The binder covered a surface formed by several strands of the target, the loops around them and the target's C-terminal tail. The target was a DUF3515 domain-containing protein from Streptacidiphilus, possibly a single domain of it, and the binder was a 64-residue minibinder. All structures and outcomes here were computed, with effects on binding predicted from modelled interfaces rather than measured.

Target sequence: MTRIAAPFALTAATALLLTACGGGGGGRVPVAAPTTTGAVAQQCAALQKALPKTLMGLDRRDTTPAGDATAAWGDPAVTLRCGAGMPSVLDPHSKDYNPEGDNLSGAEIGGVCWASVHNPADKSFTFSSVDQQAIVEVYVPGAYFGRQSPLGELAGAVAKASPLDADRKFSCA

Starting binder: MVFLSFKGEEGKEFQKEARKRAEEYKKTGEFTEQAEKLIKELKKKFKDISDKRIKYFVYFLFIN

Co-folded model of the target and the binder:
Amino acid sequence: MTRIAAPFALTAATALLLTACGGGGGGRVPVAAPTTTGAVAQQCAALQKALPKTLMGLDRRDTTPAGDATAAWGDPAVTLRCGAGMPSVLDPHSKDYNPEGDNLSGAEIGGVCWASVHNPADKSFTFSSVDQQAIVEVYVPGAYFGRQSPLGELAGAVAKASPLDADRKFSCA
Amino acid sequence: MVFLSFKGEEGKEFQKEARKRAEEYKKTGEFTEQAEKLIKELKKKFKDISDKRIKYFVYFLFIN
């Protein structure tokens, strides 16, 4: 009986195919995990425990890779990255540095200074908590344009999890 | 360091007025209609501020 091995080999390949996740529709949301160490990693772990099960009326979804630095809600996904870098338009070492750009705004929402980068082509927003030690980046797809954004729902948890960075202070509207 | 706000006395006045009026306008109707109304009014008053900066700041205020 030498013909049993082929079905098990196909079964192993099938199991690998079952772990493949499509973006956007269902299953896990692909979100690039920031590299975090030390205090920022601890702050992101604390934030993760405080994140809501629903955001903007959207249900929470698992991310891939899994970890404490990412979260997602809804389809299309609103995503969160904890320990993100400074937005490239606000990073003086970036080729995209443009702090006077028209699509950049900043305002205090819920006691947190949020930088906002709007993409007018797809109507998306990317928000960043630029004064916190752990910068929290929140992406809102253009499909939600005109809806209440997540910042009022998130700001309390963000401020509690991550203190102000003494070396960064933005003038925020 | 870097300003995420509007510069100068005109910029400070603009931010204060935009924040107050955005709260009033977003309570009274559909997002796009009310935002465009406020943007037009602010552009008339604050001529030295970029039209696109006014527009995208009002959008930011309205959704928050």
């Amino acid at each position: 009986m030498t013909r049993i091995a082929a079905p098990f080999a196909l079964t192993a390949a099938t199991a690998l195919l079952l772990t493949a996740c499509g973006g956007g529709g269902g299953g896990r949301v692909p979100v690039a995990a920031p590299t975090t160490t030390g205090a920022v990693a601890q702050q992101c772990a604390a934030l993760q425990k405080a994140l809501p099960k629903t955001l903007m009326g959207l249900d929470r979804r698992d991310t891939t890779p899994a970890g404490d630095a990412t979260a997602a809600w809804g389809d299309p996904a609103v995503t969160l990255r904890c320990g993100a870098g400074m937005p490239s338009v606000l990073d003086p070492h970036s080729k995209d540095y443009n702090p006077e750009g028209d699509n950049l705004s900043g305002a205090e929402i819920g006691g947190v200074c949020w930088a906002s980068v709007h993409n007018p082509a797809d109507k998306s927003f990317t928000f960043s908590s630029v004064d916190q030690q752990a910068i929290v980046e929140v992406y809102v797809p253009g499909a939600y344009f005109g809806r209440q954004s997540p910042l009022g729902e998130l700001a309390g948890a963000v401020a509690k999890a991550s203190p102000l960075d003494a070396d960064r202070k933005f003038s925020c509207a | 360091m870097v300003f995420l706000s509007f510069k100068g006395e005109e910029g400070k006045e603009f931010q204060k007025e935009a924040r107050k009026r955005a709260e009033e306008y977003k309570k009274t109707g559909e997002f796009t209609e009310q935002a465009e109304k406020l943007i037009k009014e602010l552009k008339k008053k604050f001529k030295d501020i970029s039209d696109k900066r006014i527009k995208y700041f009002v959008y930011f205020l309205f959704i928050n």

At the start, the binder's N-terminal loop lay along the target's tail, with L4 against target L90, L104, A115 and F170. The binder's third helix ran from target D102 across the strands to S149. Each mutant was compared with the template, meaning the best design up to that point.

F3N with F60Y was predicted to be very harmful. No reliable pose emerged. Binder F3 had only grazed the target, whereas F60, in the third helix, had rested on target S105, G106, A107, S116 and F127. An added hydroxyl might have been awkward in that close fit, but the two swaps could not be judged separately.

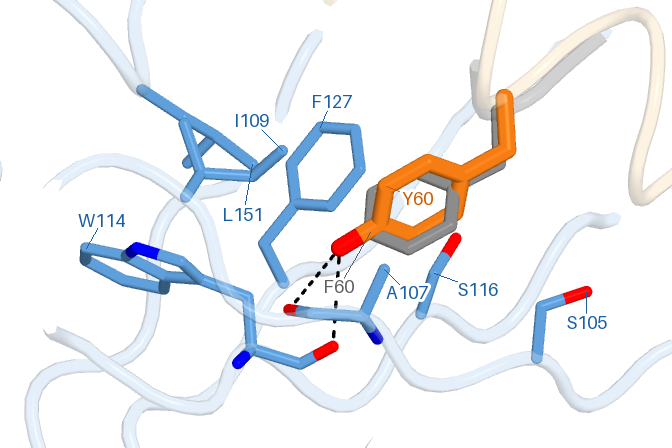
F60Y near target S105, A107, S116 and F127, with the old side chain gray, the new one orange and target residues blue. These views use one predicted model apiece and draw its polar contacts as dashes; the text follows the consensus of the predictions, so the two can differ.

The pairing of V2I and S5L was predicted to be helpful. In the N-terminal loop, position 2 shifted from target F170 to K169. Position 5 gave up its hydrogen bonds to target S171 and, as leucine, packed against target L104 and S105, while binder M1 and F3 gained backbone hydrogen bonds to the target's tail. The loop seemed to have resettled, keeping backbone pairing while offering a nonpolar side chain to the strand. This mutant became the template.

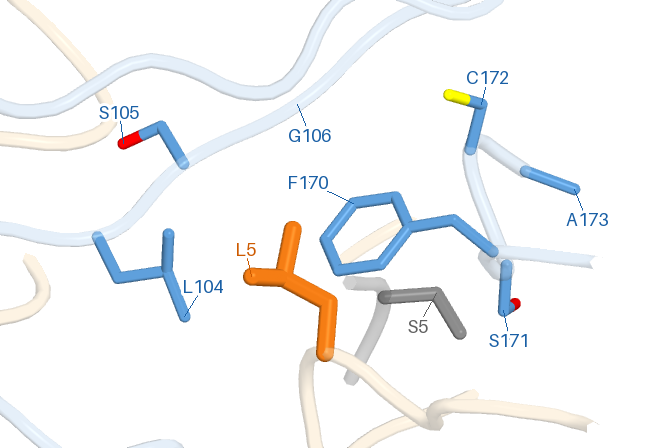
S5L beside target L104, S105 and S171.

I2V with L5F was predicted to be harmless, though no improvement. V2 moved from target K169 to S171, and F5 kept the leucine's partners while also reaching target G106, A115, F170 and C172. Binder M1 and R19, however, each lost a hydrogen bond, so gains and losses may have cancelled. The template kept I2 and L5.

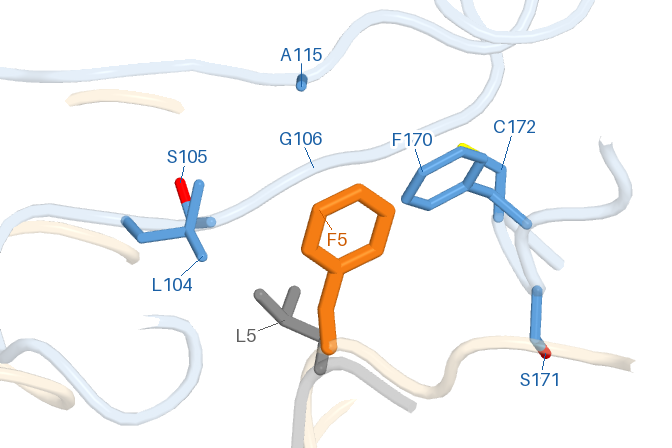
L5F among target L104, S105, A115 and F170.

For Y56M with Y59N, the prediction was severe harm. Both tyrosines belonged to the third helix, where Y56 had lain against target D102, N103, H118 and P120, and Y59 against target F145. The mutant could not be placed with confidence, perhaps because flexible methionine and small, polar asparagine were poor substitutes for two broad rings.

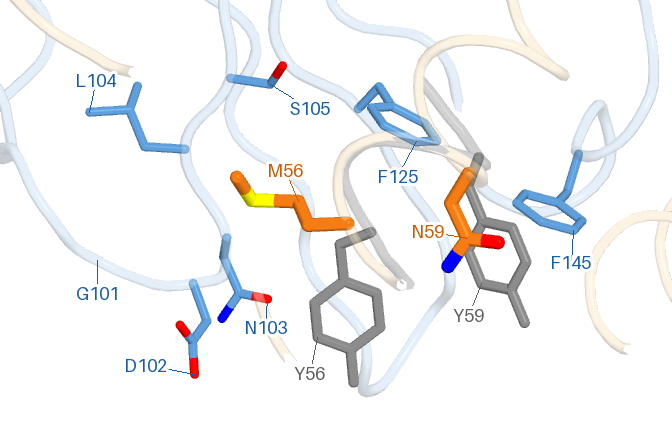
Y56M and Y59N near target D102, N103 and F145.

F60Y with N64T was predicted to be harmful. Y60 made a hydrogen bond to the backbone of target A107 but no longer reached F127. At the binder's C-terminus, T64 still touched target I109 but lacked the asparagine's hydrogen bond to S149. Tyrosine could thus be accommodated at position 60, although its new bond apparently did not offset the losses, which included binder F3's backbone pairing with the target's tail.

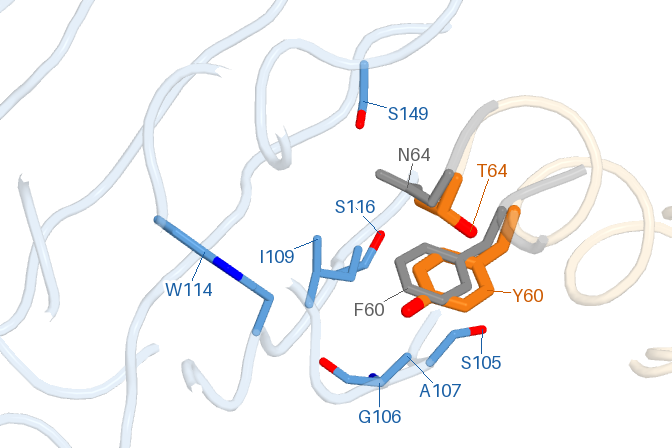
F60Y and N64T with target A107, I109, S116 and S149.

Swapping in R19K and F31M was also predicted to be harmful. In the first helix, R19 had bonded to the backbone of target G106 and C172, whereas lysine bonded only to that of A173. In the second helix, F31 had covered target F145 and G146, and methionine held only G146. Losing either the arginine's bridging bonds or the contact between aromatic rings could have contributed.

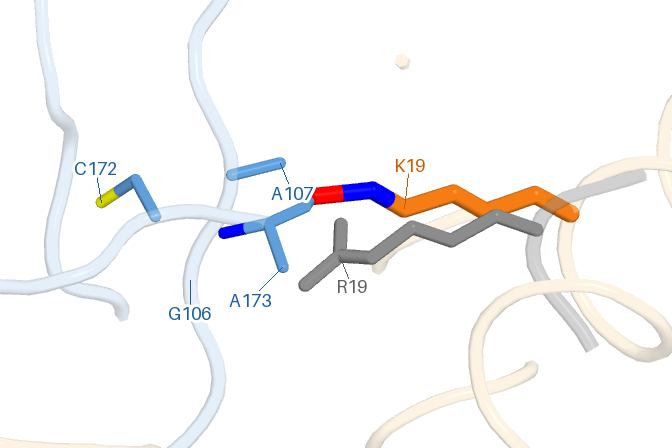
R19K near target G106, C172 and A173.

S50H with I63E was predicted to do serious harm. H50, in the loop before the third helix, preserved the serine's hydrogen bond to target D102. Near the end of that helix, E63 kept backbone bonds to target Q148 and S149 but lost the isoleucine's packing on R147 and S149. It also put a carboxylate against target F125, a plausible penalty despite a new hydrogen bond to the backbone of G146.

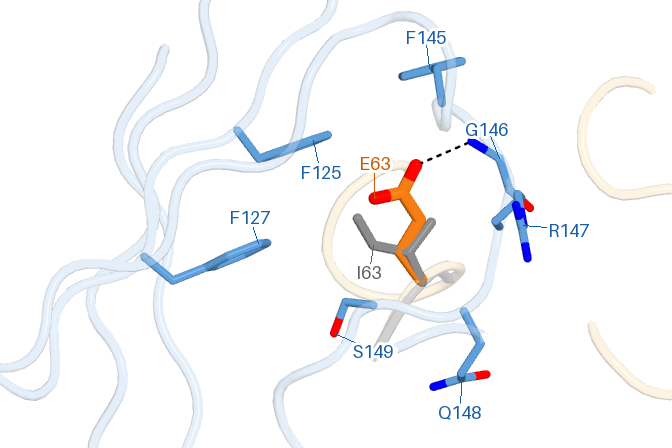
I63E beside target F125, G146, R147 and S149.

The F31L and F57S mutant was predicted to be very harmful. L31 made no lasting contact where phenylalanine had met target F145 and G146. In the third helix, S57 replaced packing on target S105 with a hydrogen bond to it, and binder L5 slipped off target L104 and S105. Shrinking two aromatic side chains probably removed more packing than one polar contact could repay.

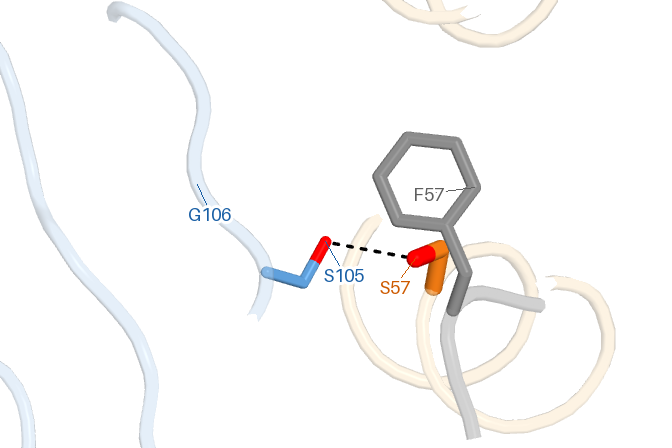
F57S next to target S105 and G106.

Together, F31H, F60Y and I63V were predicted to be highly harmful. No dependable pose was found. The original residues had covered adjoining patches of the target: F31 at F145, F60 over the strands and I63 at F125 and S149. Making two of them more polar and the third smaller may have eroded a shared nonpolar surface.

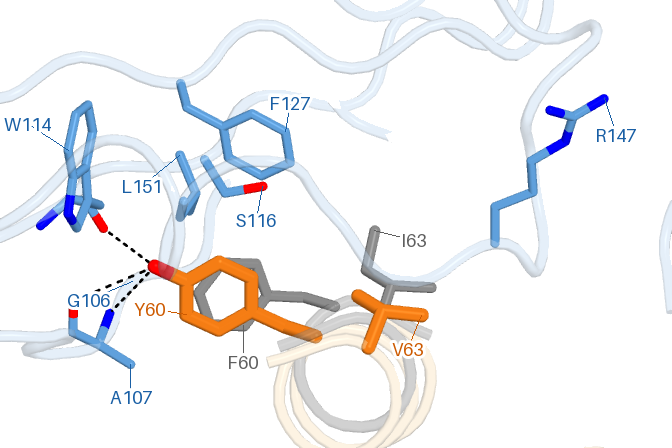
F60Y and I63V near target A107, S116, F127 and R147.

Harm was also predicted for Y56H with F57W. H56 left target D102 and P120 and formed hydrogen bonds to S105, S116 and the backbone of N103. W57 added target G106 to the existing contact with S105. Meanwhile, binder M1, F3 and R19 each lost a hydrogen bond, so the richer local contacts may have come at the expense of the fit elsewhere.

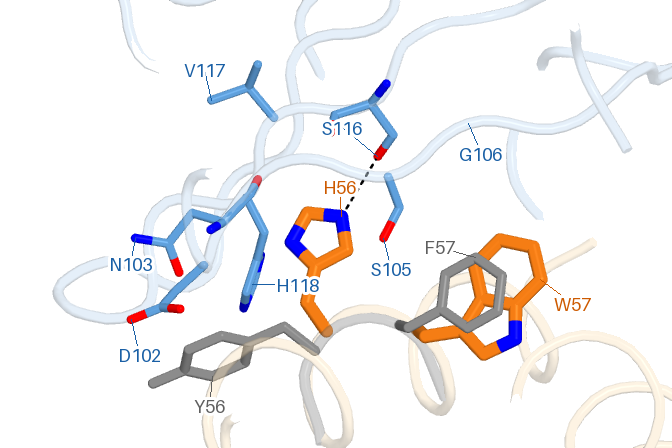
Y56H and F57W with target D102, N103, S105, S116 and H118.

F31L combined with S50D was predicted to be very harmful. The mutant had no convincing pose. Leucine again removed the ring that had met target F145, while aspartate put a negative charge where serine had hydrogen-bonded to target D102. Repulsion between the two acids was a reasonable, though untested, explanation.

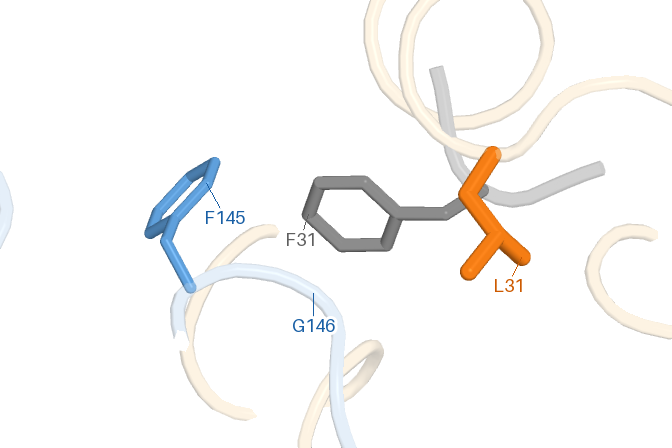
F31L near target F145 and G146.

R19N with I63W was predicted to cause major harm. N19 lost the arginine's bonds and merely brushed target A107. W63 reached further than isoleucine, to target F127, V140 and F145, but the backbone bonds to Q148 and S149 disappeared. Binder F31 and Y56 lost contacts too, suggesting that the bulky indole had displaced the helices.

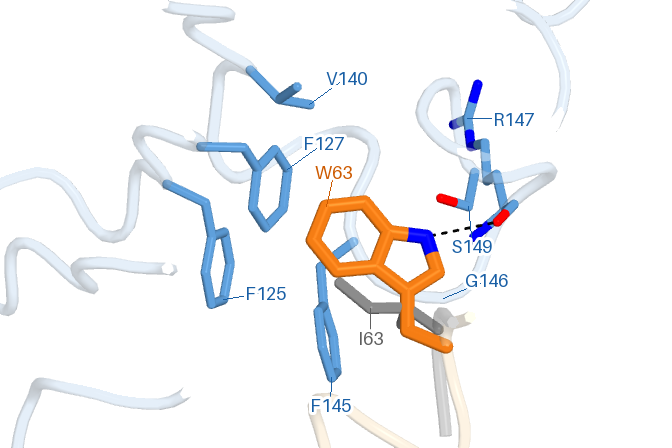
I63W among target F125, F127, V140, F145 and S149.

F3M with F57Y was predicted to be helpful. Position 3 lost its backbone bonds to target K169 and S171 and its packing on F170, leaving methionine in faint contact with L90. Y57 only skimmed target S105, on which phenylalanine had packed. Binder M1 gained contact with target F170 and binder R53 bonded to the backbone of target L104, but the contacts did not clearly explain the gain. Both swaps entered the template.

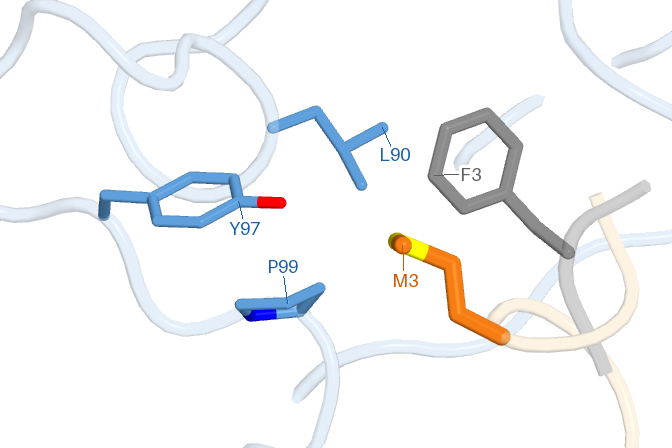
F3M near target L90, Y97 and P99, with the old binder laid onto the new pose.

The triple swap F60L, I63L and N64A was predicted to be very harmful. L60 retained all of the phenylalanine's partners. L63, however, lost the packing on target F125 and the hydrogen bonds to S149, and A64 lost both target I109 and its own bond to S149. The binder's C-terminal end had loosened, possibly because leucine branches differently from isoleucine and alanine has no polar side chain.

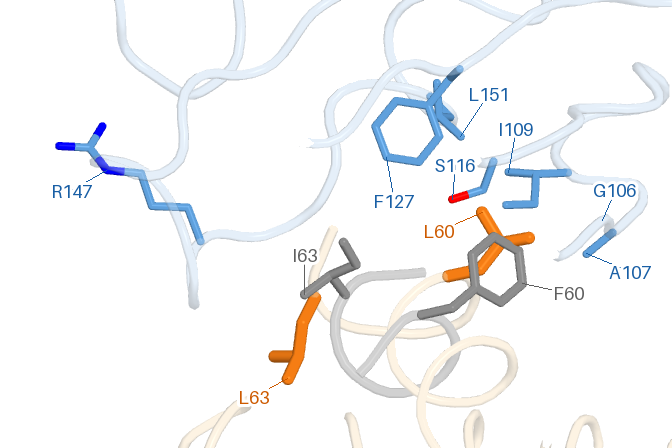
F60L and I63L near target A107, S116, F127 and R147.

M3I, S50F and R53L together were predicted to be severely harmful. Modelling gave no trustworthy pose. Binder M3 had made little contact, but S50 had bonded to target D102, and R53, in the third helix, to the backbone of target G101 and L104. Nonpolar replacements could not supply those bonds and probably suited this acidic loop poorly.

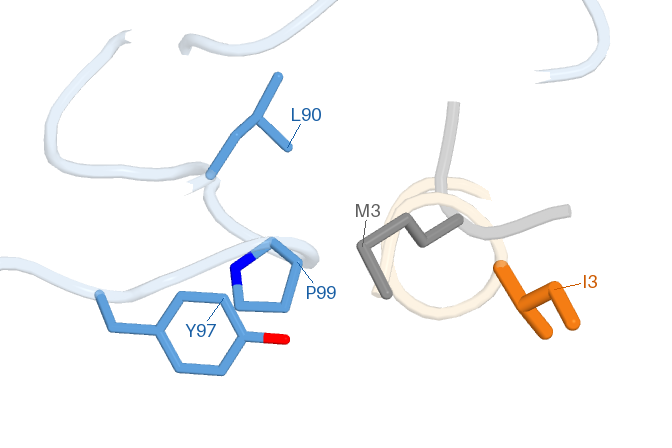
M3I near target L90, Y97 and P99, with the mutant laid onto the earlier design's pose.

A large harmful effect was predicted for S50V with N64S. Valine could not make the serine's hydrogen bond and hardly reached target D102, and binder R53 lost its bonds to target G101 and L104. S64 still packed on target I109 and gained a backbone bond to Q148, but lost the bond to S149. Polar anchoring thus appeared weakened at both ends of the third helix.

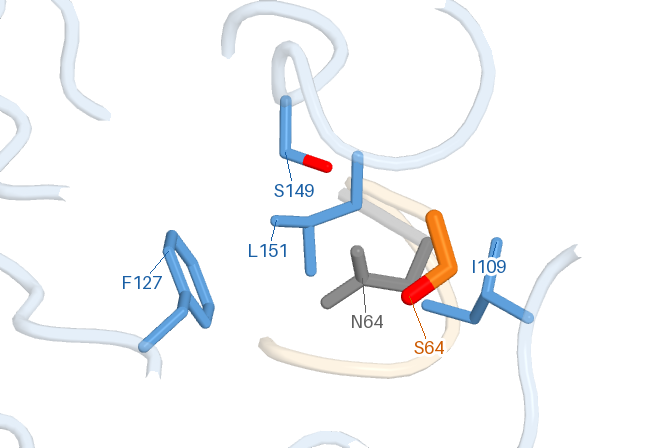
N64S beside target I109 and S149.

M3F, R19I and A35S together were predicted to be helpful. The restored F3 now packed against target L90, L104, S105, G106, A115 and F170, much the site that binder L4 had first occupied. I19 gave up the arginine's bond to target A173, and position 35, in the second helix, had no steady target contact before or after. The ring's new seat was the most visible gain, but phenylalanine had not sat there in earlier templates, so the other swaps may have mattered. All three were carried forward.

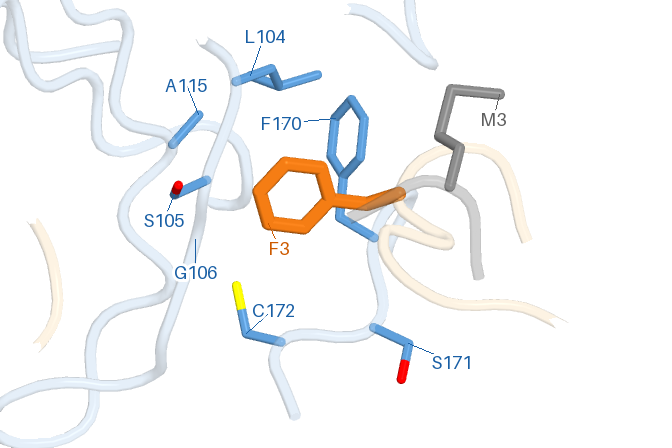
M3F against target L104, S105, G106, A115 and F170.

That mutant was the best design overall. It differed from the start by V2I, S5L, R19I, A35S and F57Y, had a confidently modelled interface and was predicted to bind far better.

Final binder: MIFLLFKGEEGKEFQKEAIKRAEEYKKTGEFTEQSEKLIKELKKKFKDISDKRIKYYVYFLFIN

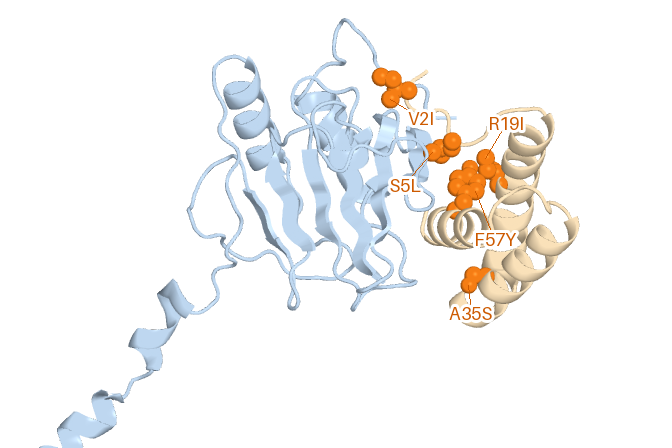
The final complex, with the target pale blue, the binder pale orange and side chains that differ from the start as orange spheres.

Because swaps always came in groups, the preferences at single positions remained inferences. In the binder's N-terminal loop, the predictions favored nonpolar side chains facing target L104 and its neighbors, ultimately F3 and L5. Across the middle, they favored keeping the binder's aromatic F31 and Y59 against target F145, Y56 against H118 and P120, and F60 over the strands. At the target's acidic loop, they favored the binder's small hydrogen-bonding S50 and basic R53 near D102, with K7 pairing with E100. At the other end, they favored the binder's branched, nonpolar I63 against target F125 and the amide of N64 bonding to S149.

The predictions argued against mutants that removed the aromatic rings from the middle of the interface, put tyrosine at binder position 60, brought acidic or nonpolar residues to position 50, or changed the charge or shape of position 63. Extra contacts at one residue were no guarantee of a predicted gain, particularly when contacts elsewhere were lost.